The target is a DUF1795 domain-containing protein.

Target sequence: MNTVTLPLGFDVPEGWTPVEPEEPGPVFVAVRPEPGAEFTANLTLGVRQRPDPASLEEIADEAVERLAQATAAVDVVDRRAVGAPPAPGLTQTLRLRTGEGLELRQVQVHLTVPGPDGRVVLELVLTASGEAAARLVPDFRHFVASVHVRRKTLAGEGEQS

Starting minibinder sequence: MDKSYVIIVKIDDDGKVEEIKIFELDENGNIIKYKRIKYVDGKRYVFEAKKVSDDEEEFEFKQ

Structure prediction before any mutation:
């Protein structure tokens, strides 16, 4: 059995607290609780092995379809290509309505990185109420900008010799 | 002040996440917290550790 190991580094902005990811889903989740809020804003990092020929546009469409099956409504507000070869990406902003009628915004960034067994797509997501989303986008952009594939293992590798 | 993380994602032959190792780092890049999440037949197992000694990197694990 051949497994693929992908080491990633990233920063979480002040005010966000890591929580246990829900299975099987994102590999990292952080929340920003606010007293009295109807919805707790969250940031997530997902990792998908995508060696298939699907474009990032098609992958973004798949993400919308999954949300459409899990929510009462989903609309794509904006979608743009970002990045450049060899690490192209796609960002999209979605408007969601939950089954309970709560209006949410989701900002997604899909980033291509090369993996040993083909393309890997990172999925970086902010989910928040519409008003909170506007305030938290700078935090999300900071989070996204910090994500990188590491070349070395963690500090503390032994010096031998 | 931002918190820095390193995550090591292990992906199986089917493209599914098998294991996640999450390290929280201090300002100097030293590990201060460790979490391991392993998926076996759809079940999630969580192990956590925190640094308990500066002289030796000891970690407490819990399930």
């Amino acid at each position: 059995m051949n497994t693929v190991t992908l080491p990633l580094g990233f920063d979480v902005p002040e005010g966000w607290t890591p929580v246990e990811p829900e299975e099987p889903g994102p590999v990292f989740v952080a929340v920003r609780p606010e007293p009295g809020a109807e919805f707790t804003a969250n940031l997530t990092l997902g990792v998908r092995q995508r060696p298939d020929p699907a474009s990032l546009e098609e992958i973004a469409d798949e993400a919308v379809e999954r949300l459409a099956q899990a929510t009462a409504a989903v609309d794509v507000v904006d979608r743009r290509a970002v990045g450049a070869p060899p690490a192209p990406g796609l960002t999209q902003t979605l408007r969601l309505r939950t089954g309970e009628g709560l209006e949410l915004r989701q900002v997604q960034v899909h980033l291509t990185v090369p993996g040993p067994d083909g393309r890997v797509v990172l999925e970086l997501v902010l989910t928040a109420s519409g008003e909170a989303a506007a305030r938290l986008v700078p935090d999300f952009r900071h989070f996204v900008a910090s994500v990188h594939v590491r070349r070395k293992t963690l500090a503390g590798e032994g010096e031998q010799s | 002040m931002d918190k820095s993380y390193v995550i090591i994602v292990k992906i199986d032959d089917d493209g599914k996440v098998e294991e996640i190792k999450i390290f929280e780092l201090d300002e100097n890049g030293n590990i201060i917290k460790y979490k391991r999440i392993k998926y076996v037949d759809g079940k999630r197992y969580v192990f956590e550790a925190k640094k308990v000694s500066d002289d030796e990197e000891e970690f407490e694990f819990k399930q």

Every structure and every effect on binding below is a computed prediction, presumably reasonable but never measured.

## Variant 1: Val9 and Lys43

The binder's Val9 goes to Phe and its Lys43 to Tyr. Val9, in the first strand, makes a backbone hydrogen bond with target Leu6 and rests on target Val27; Lys43 has no steady contact. Is this variant predicted to bind more weakly or more strongly than the incumbent, here the starting design?

Result: More weakly, most likely. Phe9 reaches target Leu6, Leu8, Val27 and Val47 but loses the backbone bond. The ring may be too bulky for close strand pairing.

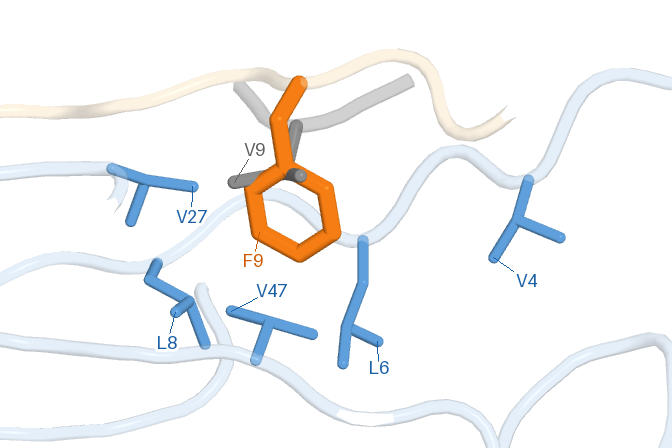
Val9 to Phe near target Leu6, Leu8, Val27 and Val47, with the old side chain gray, the new one orange and target residues blue. The close-ups each come from a single predicted structure, whose polar contacts are dashed; some don't hold up in repeat predictions, and the text doesn't count them.

## Variant 2: Tyr5, Lys10 and Ile22

The edits are Tyr5 to Asn, Lys10 to Pro and Ile22 to Asn. Tyr5 lies against target Phe10, Val12, Pro18 and Phe28, Lys10 against target Thr3, and Ile22 against target Phe28. Does the fit improve?

Result: No, predicted binding worsens sharply, and the binder cannot be placed reliably. Two hydrophobic contacts turn polar while proline, a poor strand former, enters the pairing strand. Any of these could be responsible.

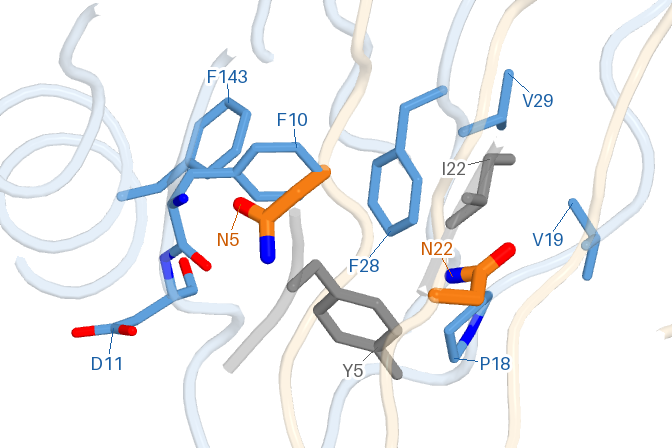
Tyr5 to Asn and Ile22 to Asn, laid onto the earlier pose near target Phe10, Pro18 and Phe28.

## Variant 3: Asp12, Lys43 and Arg44

This variant changes Asp12 to Glu, Lys43 to Glu and Arg44 to Lys. Only Arg44 is well engaged, forming a salt bridge with target Glu20 and a hydrogen bond to the backbone of target Pro21. Does it outperform the incumbent?

Result: No, predicted performance is on par. Lys44 drops the hydrogen bond but, being positive, keeps the salt bridge. The other two positions stay peripheral.

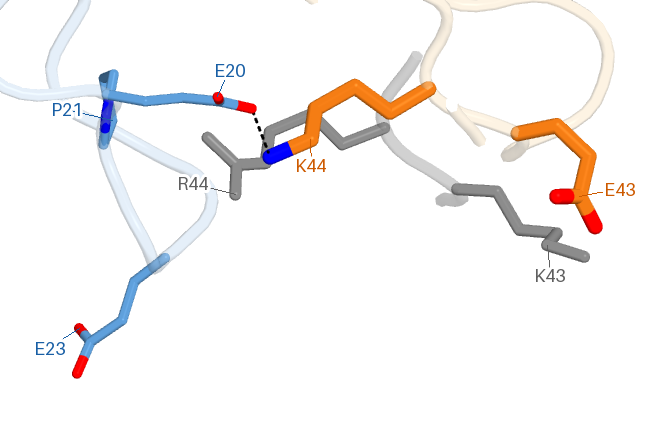
Arg44 to Lys and Lys43 to Glu, with target Glu20, Pro21 and Glu23.

## Variant 4: Lys3, Ile11 and Glu18

Here Lys3 goes to Leu, Ile11 to Val and Glu18 to Tyr. The first two pair through their backbones with target Val12 and Val4, while Glu18 grazes target Thr3. Would predicted binding be weaker or stronger?

Result: Probably weaker. Both backbone bonds survive and Tyr18 settles on target Thr3, but other binder residues lose contacts with target Pro21 and Phe28. Those losses may matter, though no single edit can be blamed.

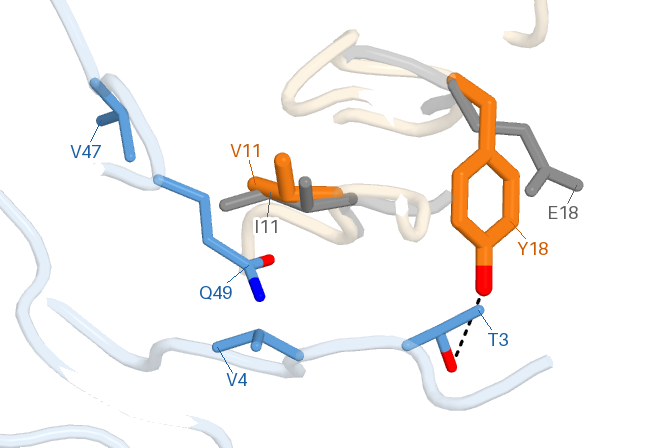
Ile11 to Val and Glu18 to Tyr, with target Thr3, Val4, Val47 and Gln49.

## Variant 5: Val9, Leu25 and Gly42

The edits are Val9 to Met, Leu25 to Tyr and Gly42 to Tyr. Val9 rests on target Val27, Leu25 brushes target Leu154, and Gly42 sits in a loop without steady contact. Does complementarity improve?

Result: No, modelled binding is far worse. Met9 keeps its backbone bond and adds target Leu6, Leu8 and Val47, and Tyr25 hydrogen bonds to target Glu157. Yet binder Ile7, Ile22 and Ile37 each lose a contact. Crowding at position 9 is again plausible, as is loop strain from replacing glycine.

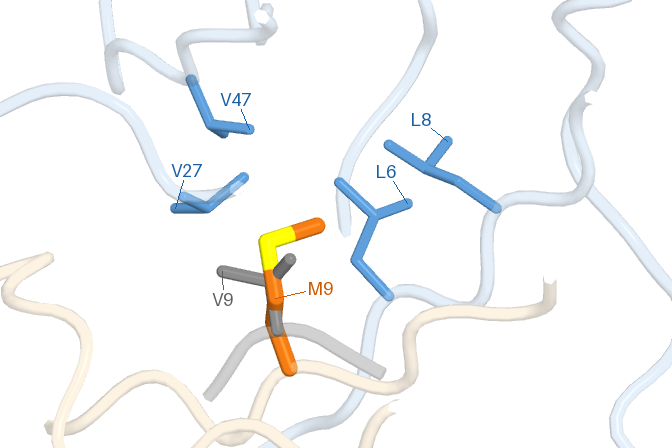
Val9 to Met among target Leu6, Leu8, Val27 and Val47.

## Variant 6: Met1 and Arg44

Met1 goes to Ser and Arg44 to Gln. The backbone of Met1 hydrogen bonds to target Glu14, and Arg44, in the fourth strand, engages target Glu20 and Pro21. Is it fair to say this variant outperforms the incumbent?

Result: Yes, it is predicted to, and it becomes the incumbent. Gln44 keeps the bond to the Pro21 backbone without the salt bridge, and Ser1 has no steady partner. The bridge seems dispensable, but the contacts don't explain the gain.

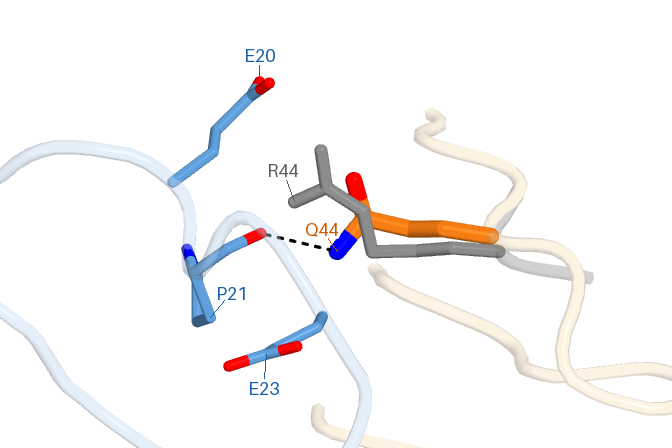
Arg44 to Gln beside target Glu20, Pro21 and Glu23.

## Variant 7: Lys3, Lys10 and Glu48

This variant changes Lys3 to Glu, Lys10 to Asn and Glu48 to Ile. Lys3 pairs with target Val12, Lys10 touches target Thr3, and Glu48 sits near the like charge of target Glu20. Is binding expected to weaken or strengthen?

Result: It most likely weakens. Glu3 keeps the pairing, Asn10 hydrogen bonds to target Thr5 and Ile48 removes the like charge, but binder Asp13 lets go of target Met1 and Asn2. Losing two lysines may be unhelpful near an acidic surface.

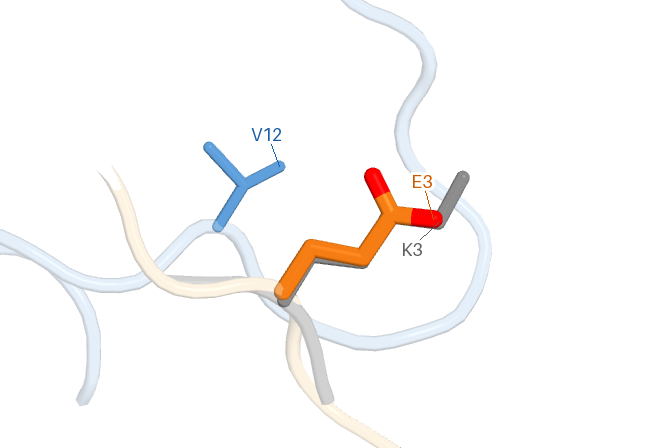
Lys3 to Glu beside target Val12.

## Variant 8: Val17 and Gln44

The edits are Val17 to Gly and Gln44 to Leu. Val17 reaches from a loop onto target Val27, and Gln44 bonds to the backbone of target Pro21. Does the interface fit better?

Result: No, predicted binding falls steeply. Gly17 has no side chain to cover Val27, and the leucine side chain cannot hydrogen bond, so it merely skims Pro21. Either loss could account for the drop.

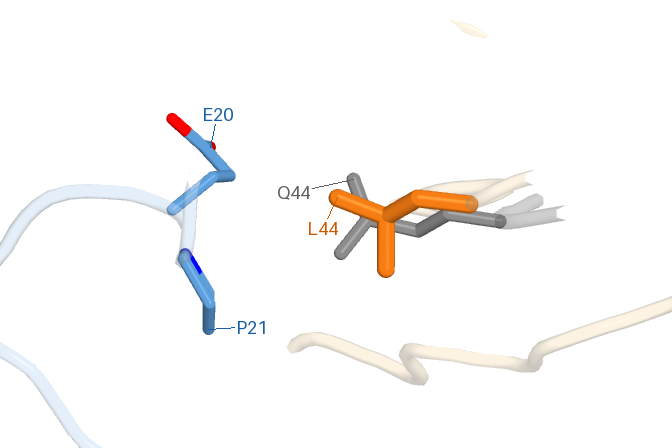
Gln44 to Leu beside target Glu20 and Pro21.

## Variant 9: Ile20 and Val46

Ile20 goes to His and Val46 to Ala. Ile20, in the second strand, leans on target Val27, and Val46 on target Glu20. Does this variant beat the incumbent?

Result: No, it is predicted to underperform badly. His20 still touches Val27 and bonds to its backbone, while Ala46 hardly reaches Glu20. Burying a polar ring may cost more than the bond repays, and alanine may weaken the binder's sheet.

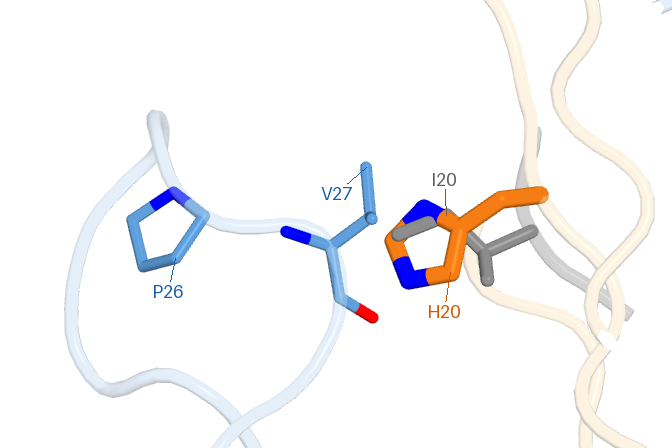
Ile20 to His beside target Pro26 and Val27.

## Variant 10: Tyr5, Val17 and Asp55

Here Tyr5 goes to Met, Val17 to Thr and Asp55 to Phe. Tyr5 covers target Phe10, Val12, Pro18 and Phe28, Val17 meets target Val27, and Asp55 has no steady contact. Would modelled binding be weaker or stronger?

Result: Probably neither. Met5 retains Phe10 and Val12, and Thr17 only grazes Val27. The pose shifts and binder Lys3 picks up target Trp16 and Pro18, which may compensate.

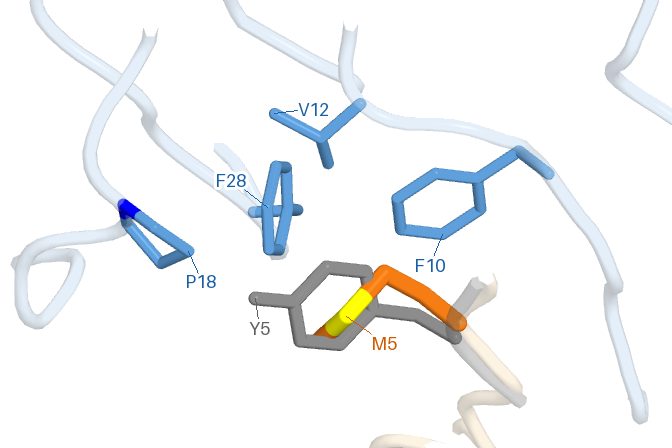
Tyr5 to Met with target Phe10, Val12, Pro18 and Phe28.

## Variant 11: Asp12 and Tyr39

The edits are Asp12 to Arg and Tyr39 to Ile. Asp12 brushes target Asn2 and Thr3, while Tyr39, in the third strand, lies on target Pro24. Does complementarity improve?

Result: No, computed binding is essentially unchanged. Ile39 still covers Pro24, suggesting that a ring is unnecessary there. Arg12 stays at the margin, where charge seems to matter little.

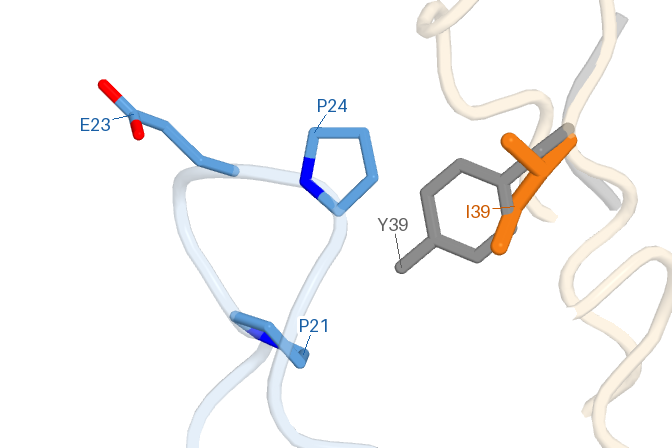
Tyr39 to Ile near target Pro21, Glu23 and Pro24.

## Variant 12: Asp2, Ile7 and Lys21

This variant changes Asp2 to Tyr, Ile7 to Val and Lys21 to Glu. Asp2 skims target Val12, Pro13 and Glu14. Ile7 pairs with target Leu8 and touches target Leu8, Phe10 and Val27, while Lys21 has no steady partner. Does the variant outperform the incumbent?

Result: Yes, predicted binding improves, and all three edits carry forward. Tyr2 lies against target Asp11, and Val7 keeps its backbone bond and the Phe10 contact. Binder Ser1 now pairs with target Glu14, and binder Ile8 meets target Pro7. The first strand may be seating better, though the credit can't be divided.

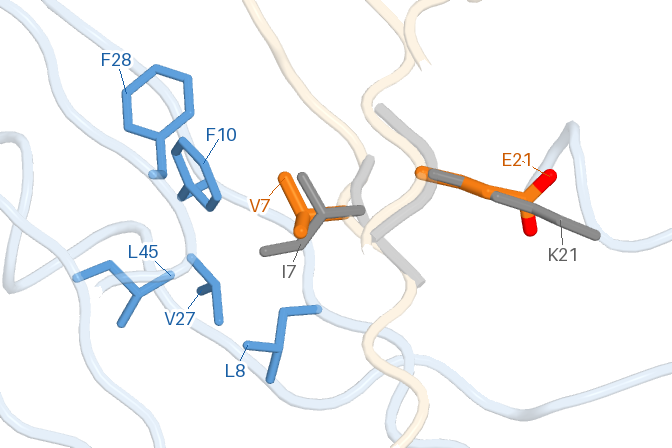
Ile7 to Val and Lys21 to Glu, with target Leu8, Phe10, Val27 and Phe28.

## Variant 13: Val17, Glu27 and Glu48

Val17 goes to Ile, Glu27 to Lys and Glu48 to Asp. Val17 touches target Val27, binder Glu27 has no steady contact, and Glu48 lies near target Glu20. Is this variant expected to bind more weakly or more strongly?

Result: About equally, most likely. Ile17 keeps the hydrophobic contact and Asp48 keeps the like charge, so the chemistry facing the target changes little.

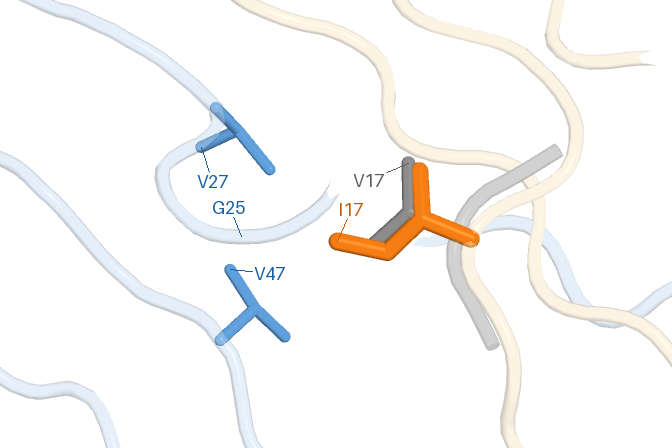
Val17 to Ile near target Gly25, Val27 and Val47.

## Variant 14: Ser4, Ile22 and Glu48

The edits are Ser4 to Asp, Ile22 to Phe and Glu48 to Pro. Ser4 hydrogen bonds to target Asp11, Ile22 touches target Phe28, and Glu48 neighbors target Glu20. Does the fit improve?

Result: No, expected binding stays level. Asp4 trades a hydrogen bond for a like charge beside Asp11, while Phe22 extends to target Pro18 and Pro48 removes the like charge beside Glu20. Gains and losses may cancel.

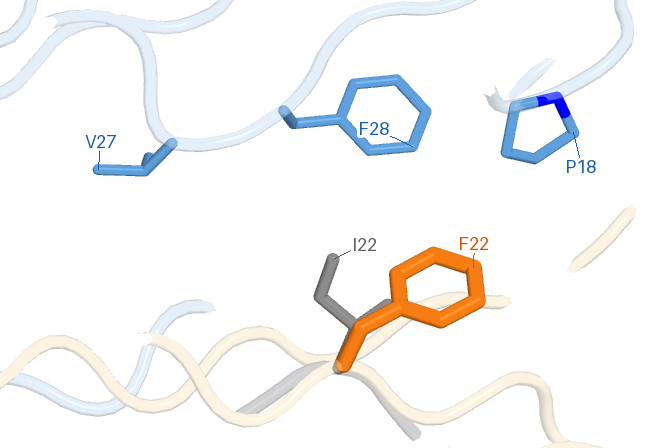
Ile22 to Phe with target Pro18, Val27 and Phe28.

## Variant 15: Lys10, Glu18 and Phe23

Here Lys10 goes to Arg, Glu18 to Asp and Phe23 to Asp. All three make only glancing contact: Lys10 with target Val4 and Thr5, Glu18 with target Thr3, and Phe23 with target Glu159. Does this variant surpass the incumbent?

Result: No, it is predicted to underperform. Arg10 rests on Thr3, and neither aspartate holds a contact. The interface offers little explanation, though aspartate forms strands poorly and both land in the binder's second strand.

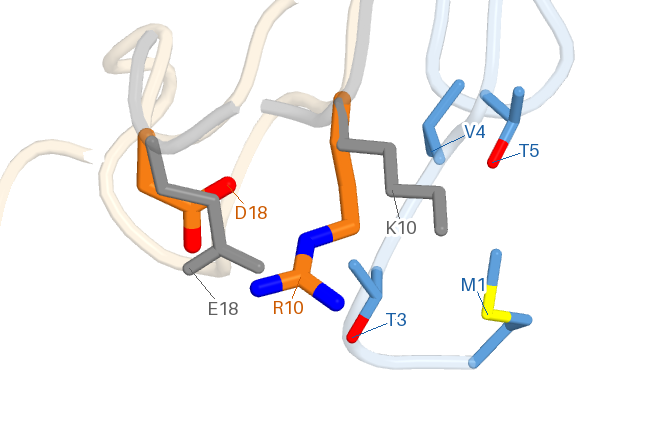
Lys10 to Arg and Glu18 to Asp, with target Thr3, Val4 and Thr5.

## Variant 16: Tyr2 and Ile8

Tyr2 goes to Ser and Ile8 to Thr. Both are in the first strand, Tyr2 against target Asp11 and Ile8 against target Pro7. Would computed binding be weaker or stronger?

Result: Weaker, most likely. Both smaller, polar side chains only skim the target, and binder Ser1 loses its backbone pairing with target Glu14, though a hydrogen bond remains. Reduced packing along the strand is a plausible cause.

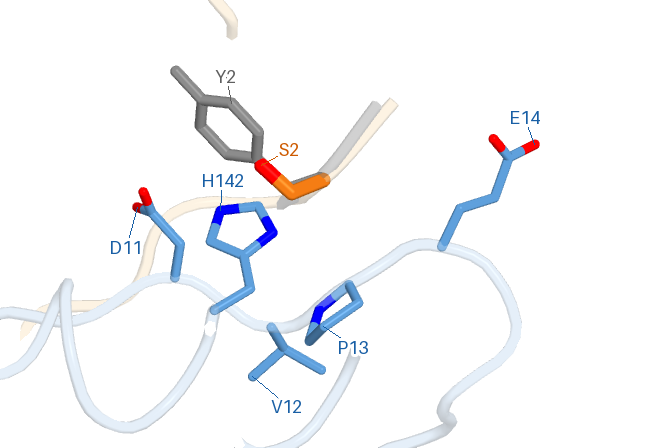
Tyr2 to Ser near target Asp11, Val12, Glu14 and His142.

## Variant 17: Tyr2 and Asp13

Tyr2 to Ser now comes with Asp13 to Glu. Tyr2 covers target Asp11, and Asp13 reaches from a loop to target Asn2. Does complementarity improve?

Result: No, modelled binding is about the same. Ser2 again makes only light contact, and Glu13 stays on Asn2. Since Ser2 is tolerated here, Ile8 to Thr becomes the likelier cause of the previous decline.

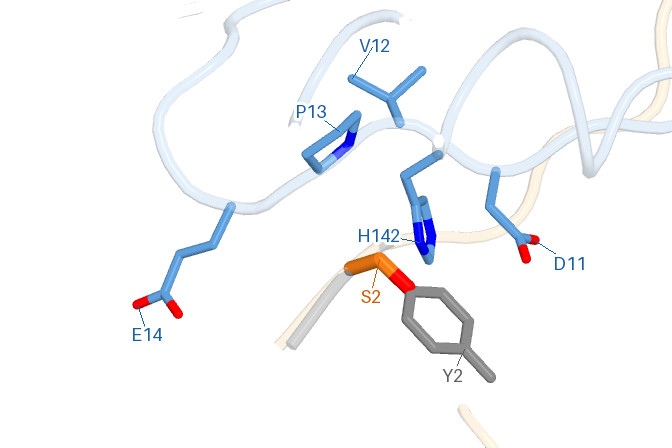
Tyr2 to Ser with target Asp11, Pro13 and Glu14.

## Variant 18: Tyr2 and Glu18

This variant combines Tyr2 to Ser with Glu18 to Ser. Tyr2 lies on target Asp11, and Glu18 grazes target Thr3. Does it outperform the incumbent?

Result: No, the two are predicted to be on par. Ser2 sits loosely and Ser18 has no steady contact. Neither original side chain seems essential, which again points to Ile8 as the important loss in variant 16.

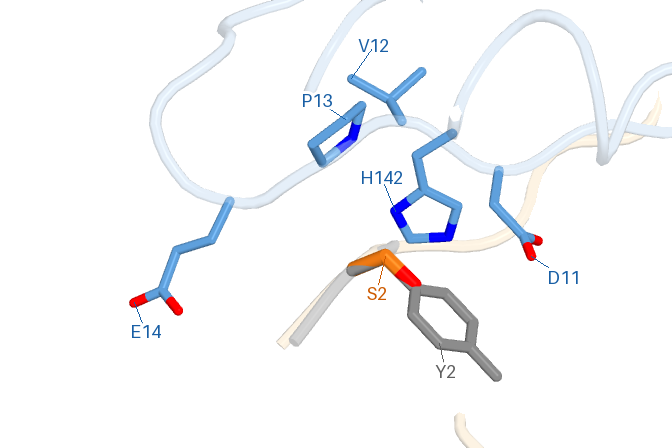
Tyr2 to Ser beside target Asp11, Val12 and His142.

## Variant 19: Ser4, Ile20 and Tyr39

The edits are Ser4 to Gly, Ile20 to Phe and Tyr39 to Phe. The old residues meet target Asp11, Val27 and Pro24, respectively. Is binding predicted to weaken or strengthen?

Result: Probably neither. Gly4 loses the hydrogen bond to Asp11, Phe20 touches target Pro21 as well as Val27, and Phe39 spreads across target Glu22, Glu23 and Pro24. Position 20 apparently has room for a ring, so size alone is unlikely to explain the histidine variant.

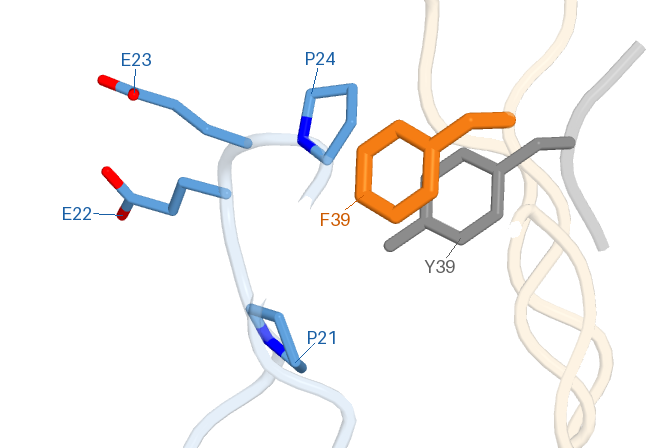
Tyr39 to Phe near target Glu22, Glu23 and Pro24.

## What the predictions favor

The best design overall is variant 12, carrying Met1 to Ser, Asp2 to Tyr, Ile7 to Val, Lys21 to Glu and Arg44 to Gln. It is predicted to bind better than the start.

Final sequence: SYKSYVVIVKIDDDGKVEEIEIFELDENGNIIKYKRIKYVDGKQYVFEAKKVSDDEEEFEFKQ

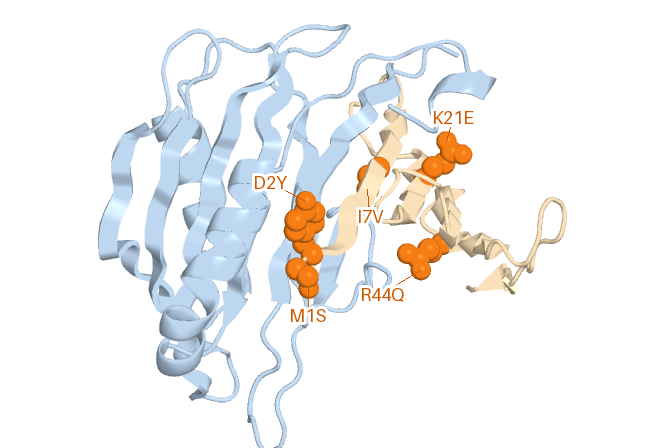
The final complex, with the target pale blue, the binder pale orange and side chains that differ from the start as orange spheres.

The predictions favor a binder that extends the target's sheet, with binder positions 1, 3, 5, 7, 9 and 11 pairing backbone to backbone with target Glu14, Val12, Phe10, Leu8, Leu6 and Val4. Along that strand they favor a large, mostly nonpolar residue at 5 (Tyr or Met), compact valines at 7 and 9, and Ile at 8 against target Pro7.

Beyond the strand, they favor hydrophobic cover for target Val27 and Phe28: Val or Ile at binder position 17, where Thr is also tolerated, and Ile or Phe at 20 and 22. Gln at 44 can bond to the backbone of target Pro21 without needing a charge. Binder positions 2, 4, 12 and 39 appear forgiving.

Because edits came in groups, the warnings are inferences. The predictions argue against bulk at binder position 9, proline in the pairing strand, aspartates in the second strand, polar replacements at 5, 8, 20 or 22, and glycine at 17 combined with leucine at 44.